Target, a DUF4279 domain-containing protein from Paenibacillus: MEKTSIIARFKIYADDFSIDDVSNVLQKDPSDFTIKGQQGKFTVAKETSWNIYTPMSESLDVNQQLGELLSILRPKKVQLLELKDKYQLNYLFSIIIKIKNNQTPAIYFEHDIIEFAHDIKAEFDIDLYVS

Starting nanobody (VHH), numbered sequentially along the chain: QVQLQESGGGLVQAGGSLRLSCAASGRTSSILSMGWFRQAPGKEREFVATIIFIDDSTYYTDSVKGRFTISRDNAKNTVYLQMNSLKPDDTAVYYCAAGFALGPDVDFPSQYAYWGQGTQVTVSS

A model of the two together, with the target as the first chain:
Amino acid sequence: MEKTSIIARFKIYADDFSIDDVSNVLQKDPSDFTIKGQQGKFTVAKETSWNIYTPMSESLDVNQQLGELLSILRPKKVQLLELKDKYQLNYLFSIIIKIKNNQTPAIYFEHDIIEFAHDIKAEFDIDLYVS
Amino acid sequence: QVQLQESGGGLVQAGGSLRLSCAASGRTSSILSMGWFRQAPGKEREFVATIIFIDDSTYYTDSVKGRFTISRDNAKNTVYLQMNSLKPDDTAVYYCAAGFALGPDVDFPSQYAYWGQGTQVTVSS
């Protein structure tokens, strides 16, 4: 792939919570998950986490990817707030960018994602892979 | 949504080599990692090797390091497992797996959403 591509992730994490309870309350299965303390060959899982990802896209606009996550999450805002109180969850939006041939994306945040992230007390993370 | 098809298994003498292939079809843009697990009769499925697509980093279980090499052909949505210096203990059904792993937790099956049907590798002494 000779083009810059973007993936967005929404992560729910804490020291301890039920993956199944989160999935049932949100009516959404995770793309993947970890359980804190699970011993692997390369690492020990340092947190329990529940994750969803967008498909990899060659779009140069991060808001397209964040918009996909928002369409899934906005109808579930009340449930996200309830789960945060129940388990003391942390919420994180990650933007993962593979940059090719100096083709850089526009990285900016539209008001609707800023407002939503503020309302659920989510943080943002940007991971850049330059090649 | 994503289908995985393994090939390249078979019977081989100890010390020999095989190359497994796993072709992905369907919505392959959803895949961030692909790898191999194996299961011998009466044993639990174990991690063998994975390649992470964002940076091409590779991970191997200790028993195959130096003997097995994972690689991919992005144009064909295919990963390969080159298996050299095969031992009878390598006998198993080998499963291709695809998922979303971006870090060192690649040996957790919960990181893989899609699985192939498996291909038999038998190493005779």
């Amino acid at each position: 792939m000779e083009k810059t591509s973007i993936i967005a992730r929404f992560k729910i994490y804490a020291d301890d919570f039920s993956i199944d309870d989160v999935s049932n309350v949100l009516q959404k299965d995770p793309s993947d998950f970890t359980i804190k303390g699970q011993q692997g060959k390369f690492t020990v899982a340092k947190e329990t986490s529940w994750n969803i990802y967008t498909p990899m896209s060659e779009s140069l606009d991060v808001n397209q990817q964040l918009g996909e996550l928002l369409s899934i999450l906005r109808p579930k805002k009340v449930q996200l707030l309830e789960l945060k109180d129940k388990y003391q969850l942390n919420y994180l939006f990650s933007i993962i960018i593979k940059i090719k041939n100096n083709q850089t994306p526009a990285i900016y945040f539209e008001h609707d994602i800023i407002e939503f992230a503020h309302d659920i007390k989510a943080e943002f993370d940007i991971d850049l892979y330059v090649s | 949504q994503v289908q995985l098809q393994e090939s390249g298994g078979g019977l081989v003498q100890a010390g020999g080599s095989l190359r497994l292939s796993c072709a992905a079809s369907g919505r392959t843009s959803s895949i961030l990692s692909m790898g191999w697990f194996r299961q011998a009769p009466g044993k639990e499925r174990e991690f063998v090797a994975t390649i992470i697509f964002i940076d091409d980093s590779t991970y191997y279980t200790d028993s195959v390091k130096g003997r097995f090499t994972i690689s991919r052909d992005n144009a064909k949505n295919t990963v390969y497992l080159q298996m050299n210096s095969l031992k009878p203990d390598d006998t198993a059904v080998y499963y291709c797996a695809a998922g979303f792993a971006l870090g060192p937790d690649v040996d957790f099956p919960s990181q893989y959403a899609y699985w192939g049907q498996g291909t038999q590798v038998t190493v005779s002494s």

All structures and binding effects described here are computed predictions, with no experimental measurement behind them.

## Variant 1

R27->P, L32->P and S110->F together rank far worse than the starting design. No reliable binding mode emerges, so only the original contacts are known. In CDR1, R27 grazes target P55 and L32 rests against target I7 and Y53; in CDR3, S110 hydrogen-bonds to the target's F33 backbone. Phenylalanine cannot make that bond, and the prolines may distort CDR1.

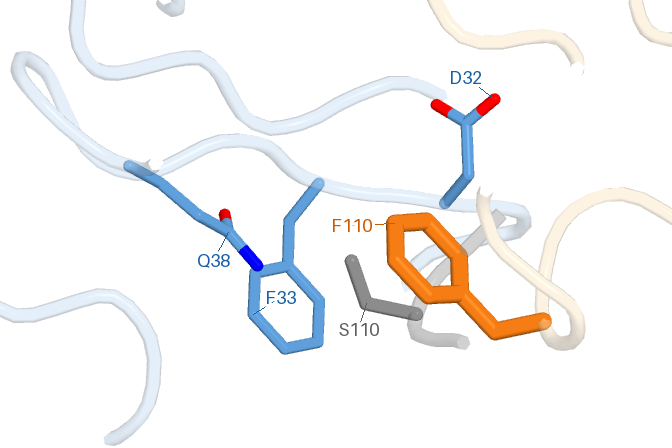
S110->F near target D32, F33 and Q38, with the old side chain gray, the new one orange and target residues blue. Only one of the repeated predictions is pictured each time, with dashes for its possible hydrogen bonds; the text counts only contacts that most of the models share.

## Variant 2

I54->L with D105->Y is predicted to be beneficial. In CDR2, L54 keeps the packing against target K98 and Y129 and adds a hydrogen bond from its backbone to K98. In CDR3, D105 only brushes target T34 and T43, whereas Y105 packs against both and A45, and its hydroxyl reaches the K46 backbone. A ring with a polar tip plausibly suits these small, uncharged residues, although neither substitution is tested alone. Both are carried forward.

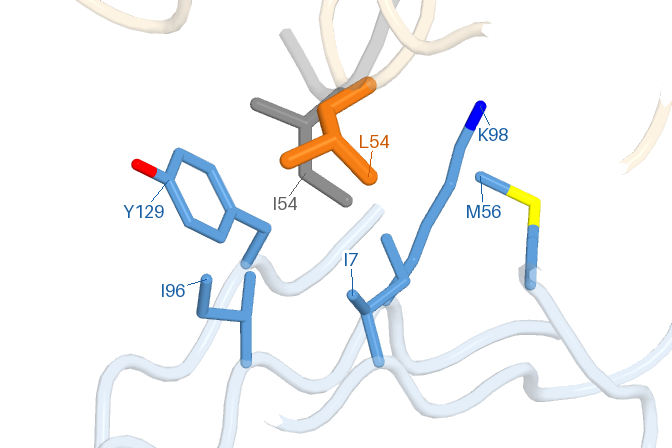
I54->L among target I7, M56, I96, K98 and Y129.

## Variant 3

The CDR3 pair P104->K and Y105->H ranks worse than the best design so far. P104 packs against target T43, which lysine hardly reaches. H105 still contacts target T34 and A45 and hydrogen-bonds to T43, but loses the K46 backbone bond, perhaps because histidine is shorter.

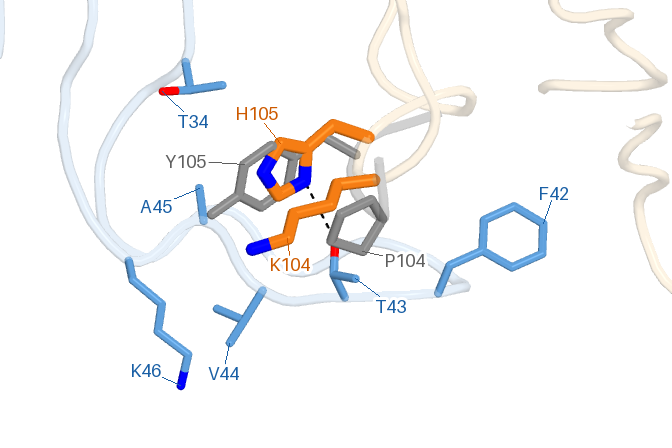
P104->K and Y105->H beside target T34 and F42 to K46.

## Variant 4

I31->L and A113->K are predicted to be neutral and are not retained. In CDR1, I31 has no persistent target contact, and L31 merely grazes target M56. In CDR3, A113 skims target S31, and K113 skims P30 as well. Both positions appear peripheral, which may explain their tolerance.

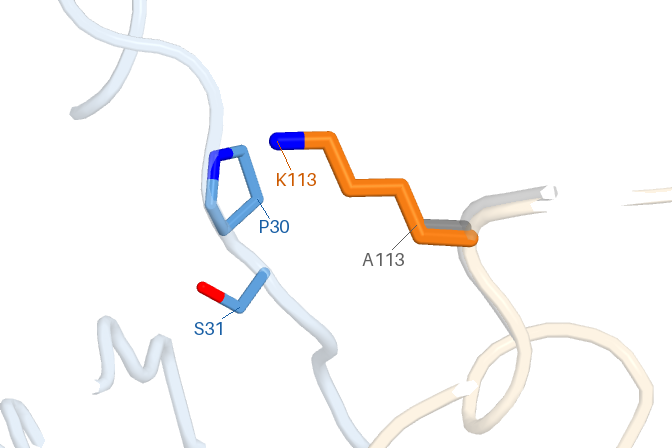
A113->K near target P30 and S31.

## Variant 5

Combining L32->W, F53->S and F108->Y is predicted to be deleterious. W32 keeps target I7 but exchanges Y53 for M56. In CDR2, S53 preserves its backbone's bond to target K98, while neighboring L54 loses its own. In CDR3, F108 packs against target Q38, Q39, G40 and A45; tyrosine keeps most of this and hydrogen-bonds to the Q38, T43 and A45 backbone. Those bonds look favorable, so the cost may lie in the bulky tryptophan or the loss of the F53 ring.

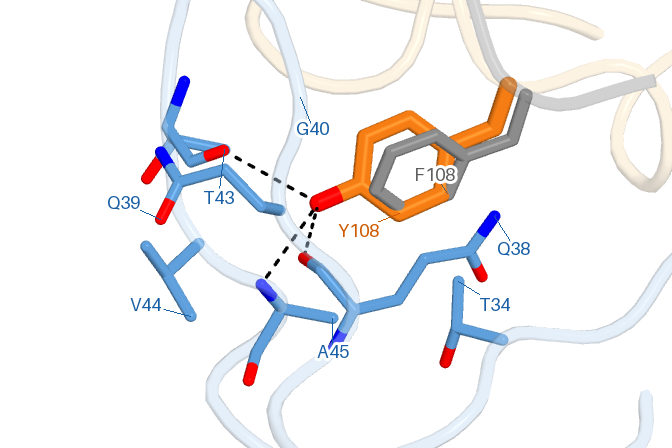
F108->Y with target T34, Q38 to G40 and T43 to A45.

## Variant 6

With F100->A and D107->I in CDR3, the design ranks far worse. The complex cannot be modeled with confidence. Before substitution, F100 lies against target S31 and Y53, while D107 packs along target G40 to F42 and hydrogen-bonds to the K41 backbone. Alanine removes the ring and isoleucine the polar group; either loss could be responsible.

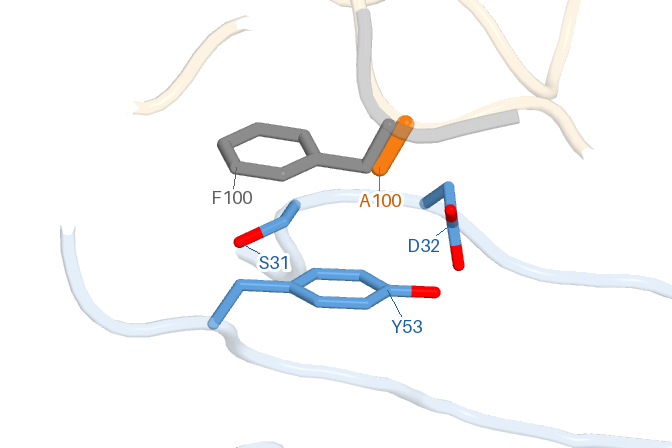
F100->A, laid onto the earlier design's pose, near target S31, D32 and Y53.

## Variant 7

D55->M, Y105->W and Q111->H are predicted to be strongly deleterious. In CDR2, methionine turns a glancing contact with target Y129 into packing, and binder D56 gains a salt bridge to target K98. W105 extends its packing to target V44 but loses the K46 backbone bond. In CDR3, H111 stays against target D32 without glutamine's bond to the F33 backbone. The added contacts apparently do not compensate for these hydrogen bonds.

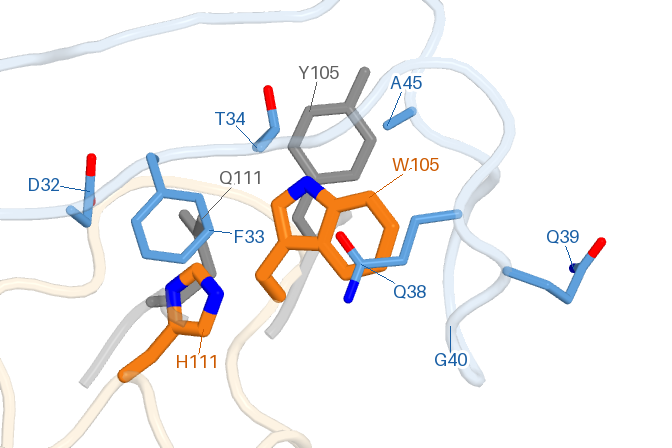
Y105->W and Q111->H with target D32 to T34, Q38 to G40 and A45.

## Variant 8

The variant carrying F53->V, Y105->F and S110->D ranks far worse. Its placement on the target is too uncertain to read contacts. Phenylalanine lacks the hydroxyl that bonds to target K46, and aspartate puts a negative charge where serine meets target F33, next to acidic D32. Valine could keep the backbone bond to target K98 but removes the F53 ring.

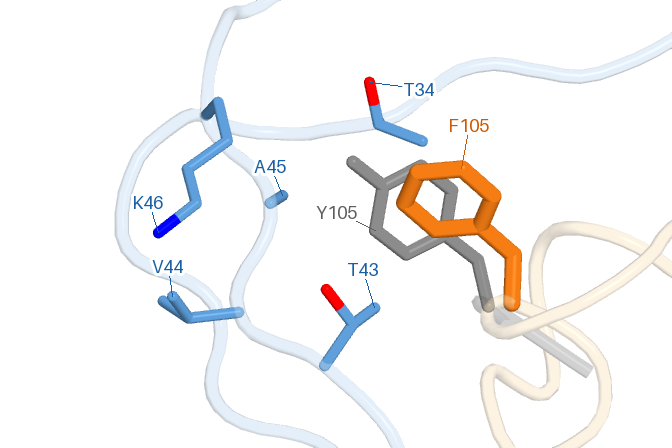
Y105->F beside target T34 and T43 to K46.

## Variant 9

F100->P, Y105->H and A113->V give a design that ranks worse. P100 retains target S31 but loses Y53. H105 packs only against target T43 and bonds to the Q38 backbone instead of K46, while V113 makes no lasting contact. Binder S29 also loses its backbone bond to target M56, suggesting a disturbance beyond CDR3.

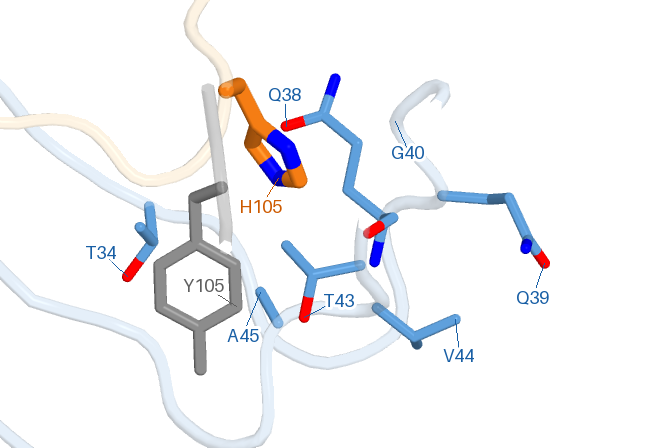
Y105->H with target T34, Q38 to G40 and T43 to A45.

## Variant 10

Together, L32->I, F108->Y and A113->K rank better. I32 keeps target I7 and trades Y53 for M56, while binder F100 gains contact with target I7. K113, like alanine, only skims target S31. Y108 packs against target Q38, G40 and A45 and hydrogen-bonds to the backbone of these residues and T43. Its hydroxyl may satisfy exposed backbone groups in this loop, although variant 5 shows that tyrosine here does not guarantee a gain. All three substitutions are carried forward.

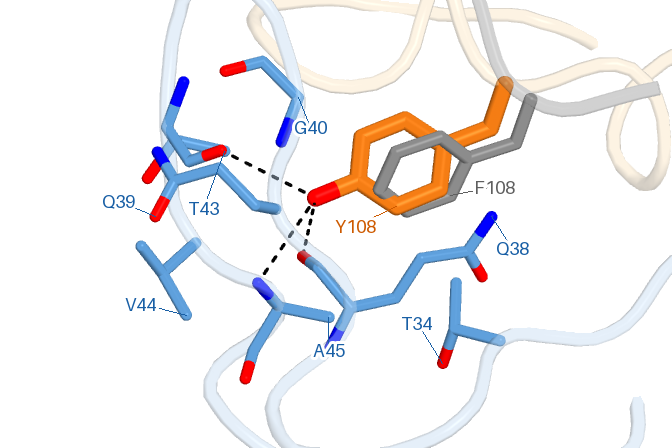
F108->Y beside target T34, Q38 to G40 and T43 to A45.

## Variant 11

For L54->M, L102->P and Y105->F, the predicted effect is strongly deleterious. M54 packs against target K98 and Y129 as leucine does, and CDR3 position 102 makes only marginal contact, near target Y129, before and after. F105 keeps its packing but loses the target K46 bond, and binder Y108 loses its bonds to target G40 and T43. The missing hydroxyl or a proline-induced change in CDR3 shape could be the cause.

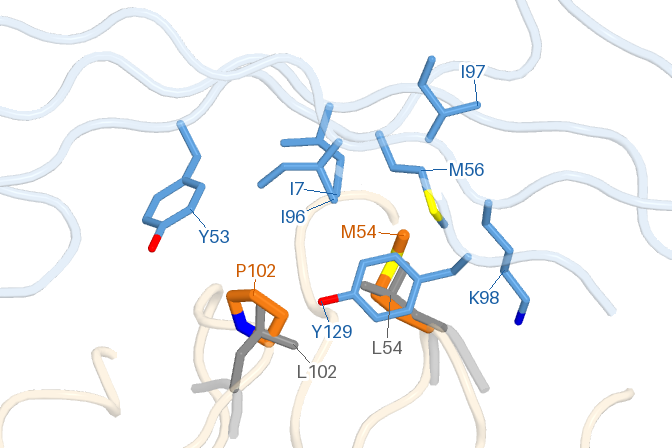
L54->M and L102->P near target I7, Y53, M56, I96 to K98 and Y129.

## Variant 12

P104->E, Y105->I and Y108->S rank far worse than the best design so far. E104 moves from target T43 to A45 and takes over the K46 backbone bond, while I105 spreads across target Q38, G40 and T43 to A45. S108 bonds to target Q38 but loses tyrosine's packing and backbone bonds. The rearranged contacts seem a poor replacement for the two tyrosines.

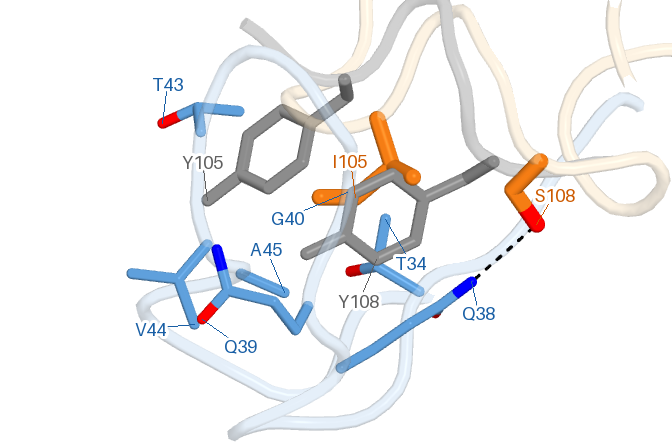
Y105->I and Y108->S with target T34, Q38 to G40 and T43 to A45.

## Variant 13

The combination of S29->N, I31->V and G103->P is predicted to be beneficial. In CDR1, N29 keeps serine's backbone-to-backbone bond with target M56 and adds a side-chain bond to the same backbone. Positions 31 and 103 have no persistent target contact before or after, though proline may stiffen CDR3 in a useful shape. The gain comes despite lost packing of binder L54, Y59 and T61 against target K98, F42 and K41, respectively. All three substitutions are kept.

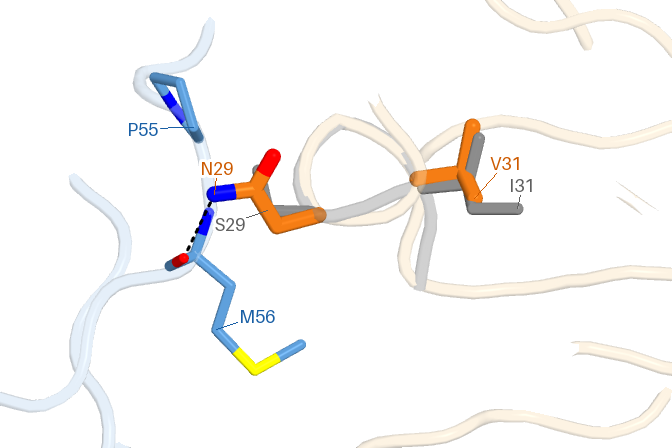
S29->N and I31->V near target P55 and M56.

## Variant 14

I32->V with Q111->P ranks far worse. V32 retains target I7 and adds M56. P111 still packs against target D32 but loses the F33 backbone bond, and binder Y108 loses its bond to target T43. Histidine at 111 also lacks the F33 bond, suggesting that glutamine's amide matters.

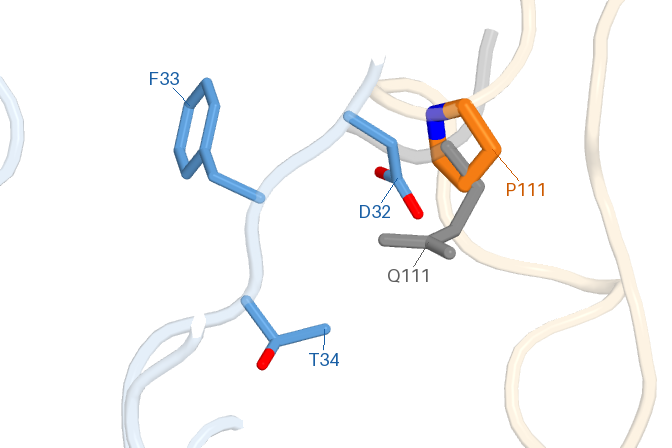
Q111->P beside target D32, F33 and T34.

## Variant 15

I32->L, L102->R and D107->E are predicted to be deleterious. Position 32 keeps target I7. Where L102 only grazes target I96 and Y129, arginine packs against I96, bonds to Y129 and forms a salt bridge with target D127, but also approaches the like-charged target R9. E107 extends aspartate's backbone bonding from target K41 to F42 and T43, while binder P104 and V106 lose their packing on T43 and F42, and framework T61 its bond to K41. Repulsion or displacement of CDR3 may outweigh the new bonds.

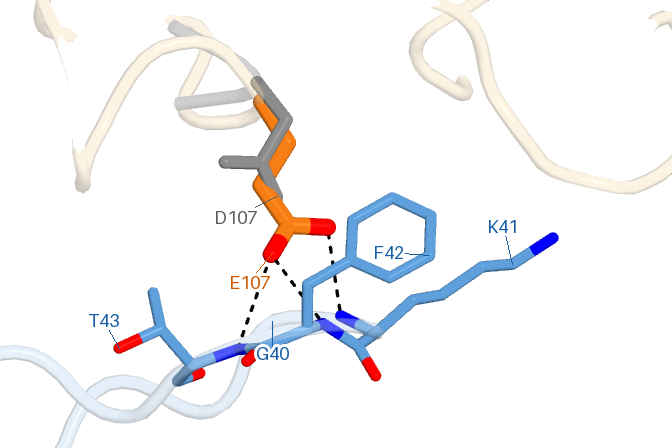
D107->E beside target G40 to T43.

## Final design and target preferences

Variant 13 is the best overall, ranking far better than the start with a confidently predicted interface. It carries S29->N, I31->V, L32->I, I54->L, G103->P, D105->Y, F108->Y and A113->K.

Final sequence: QVQLQESGGGLVQAGGSLRLSCAASGRTNSVISMGWFRQAPGKEREFVATIIFLDDSTYYTDSVKGRFTISRDNAKNTVYLQMNSLKPDDTAVYYCAAGFALPPYVDYPSQYKYWGQGTQVTVSS

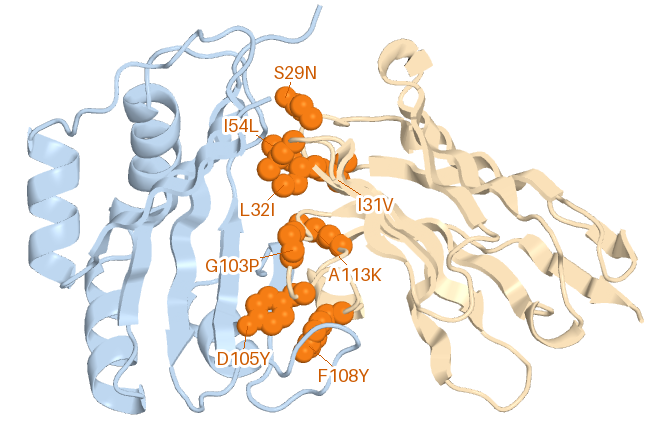
The final complex, with the target pale blue, the binder pale orange and side chains that differ from the start as orange spheres.

The predictions favor a CDR3 that both packs against the target's Q38 to K46 loop and hydrogen-bonds to its backbone. Binder Y105 and Y108 each offer a ring and a hydroxyl, D107 provides a short polar side chain, and P104, V106 and framework F47 cover target T43 and F42. At target F33, the favored partners are a small hydroxyl and an amide, binder S110 and Q111.

On the neighboring surface, the predictions favor an aromatic residue at binder position 100 against target I7 and Y53, a mid-sized aliphatic residue at 32 against I7, and leucine at 54 against Y129. Binder N29 bonds to the target's M56 backbone, and the backbone of binder F53 to target K98. Binder positions 31 and 113 appear more tolerant.

The predictions argue against replacing Y105, shrinking binder residues 53, 100 or 108, or giving up the bonds to target F33, and extra contacts are not enough when existing ones are displaced. Because every variant combines substitutions, these preferences for individual positions remain inferences.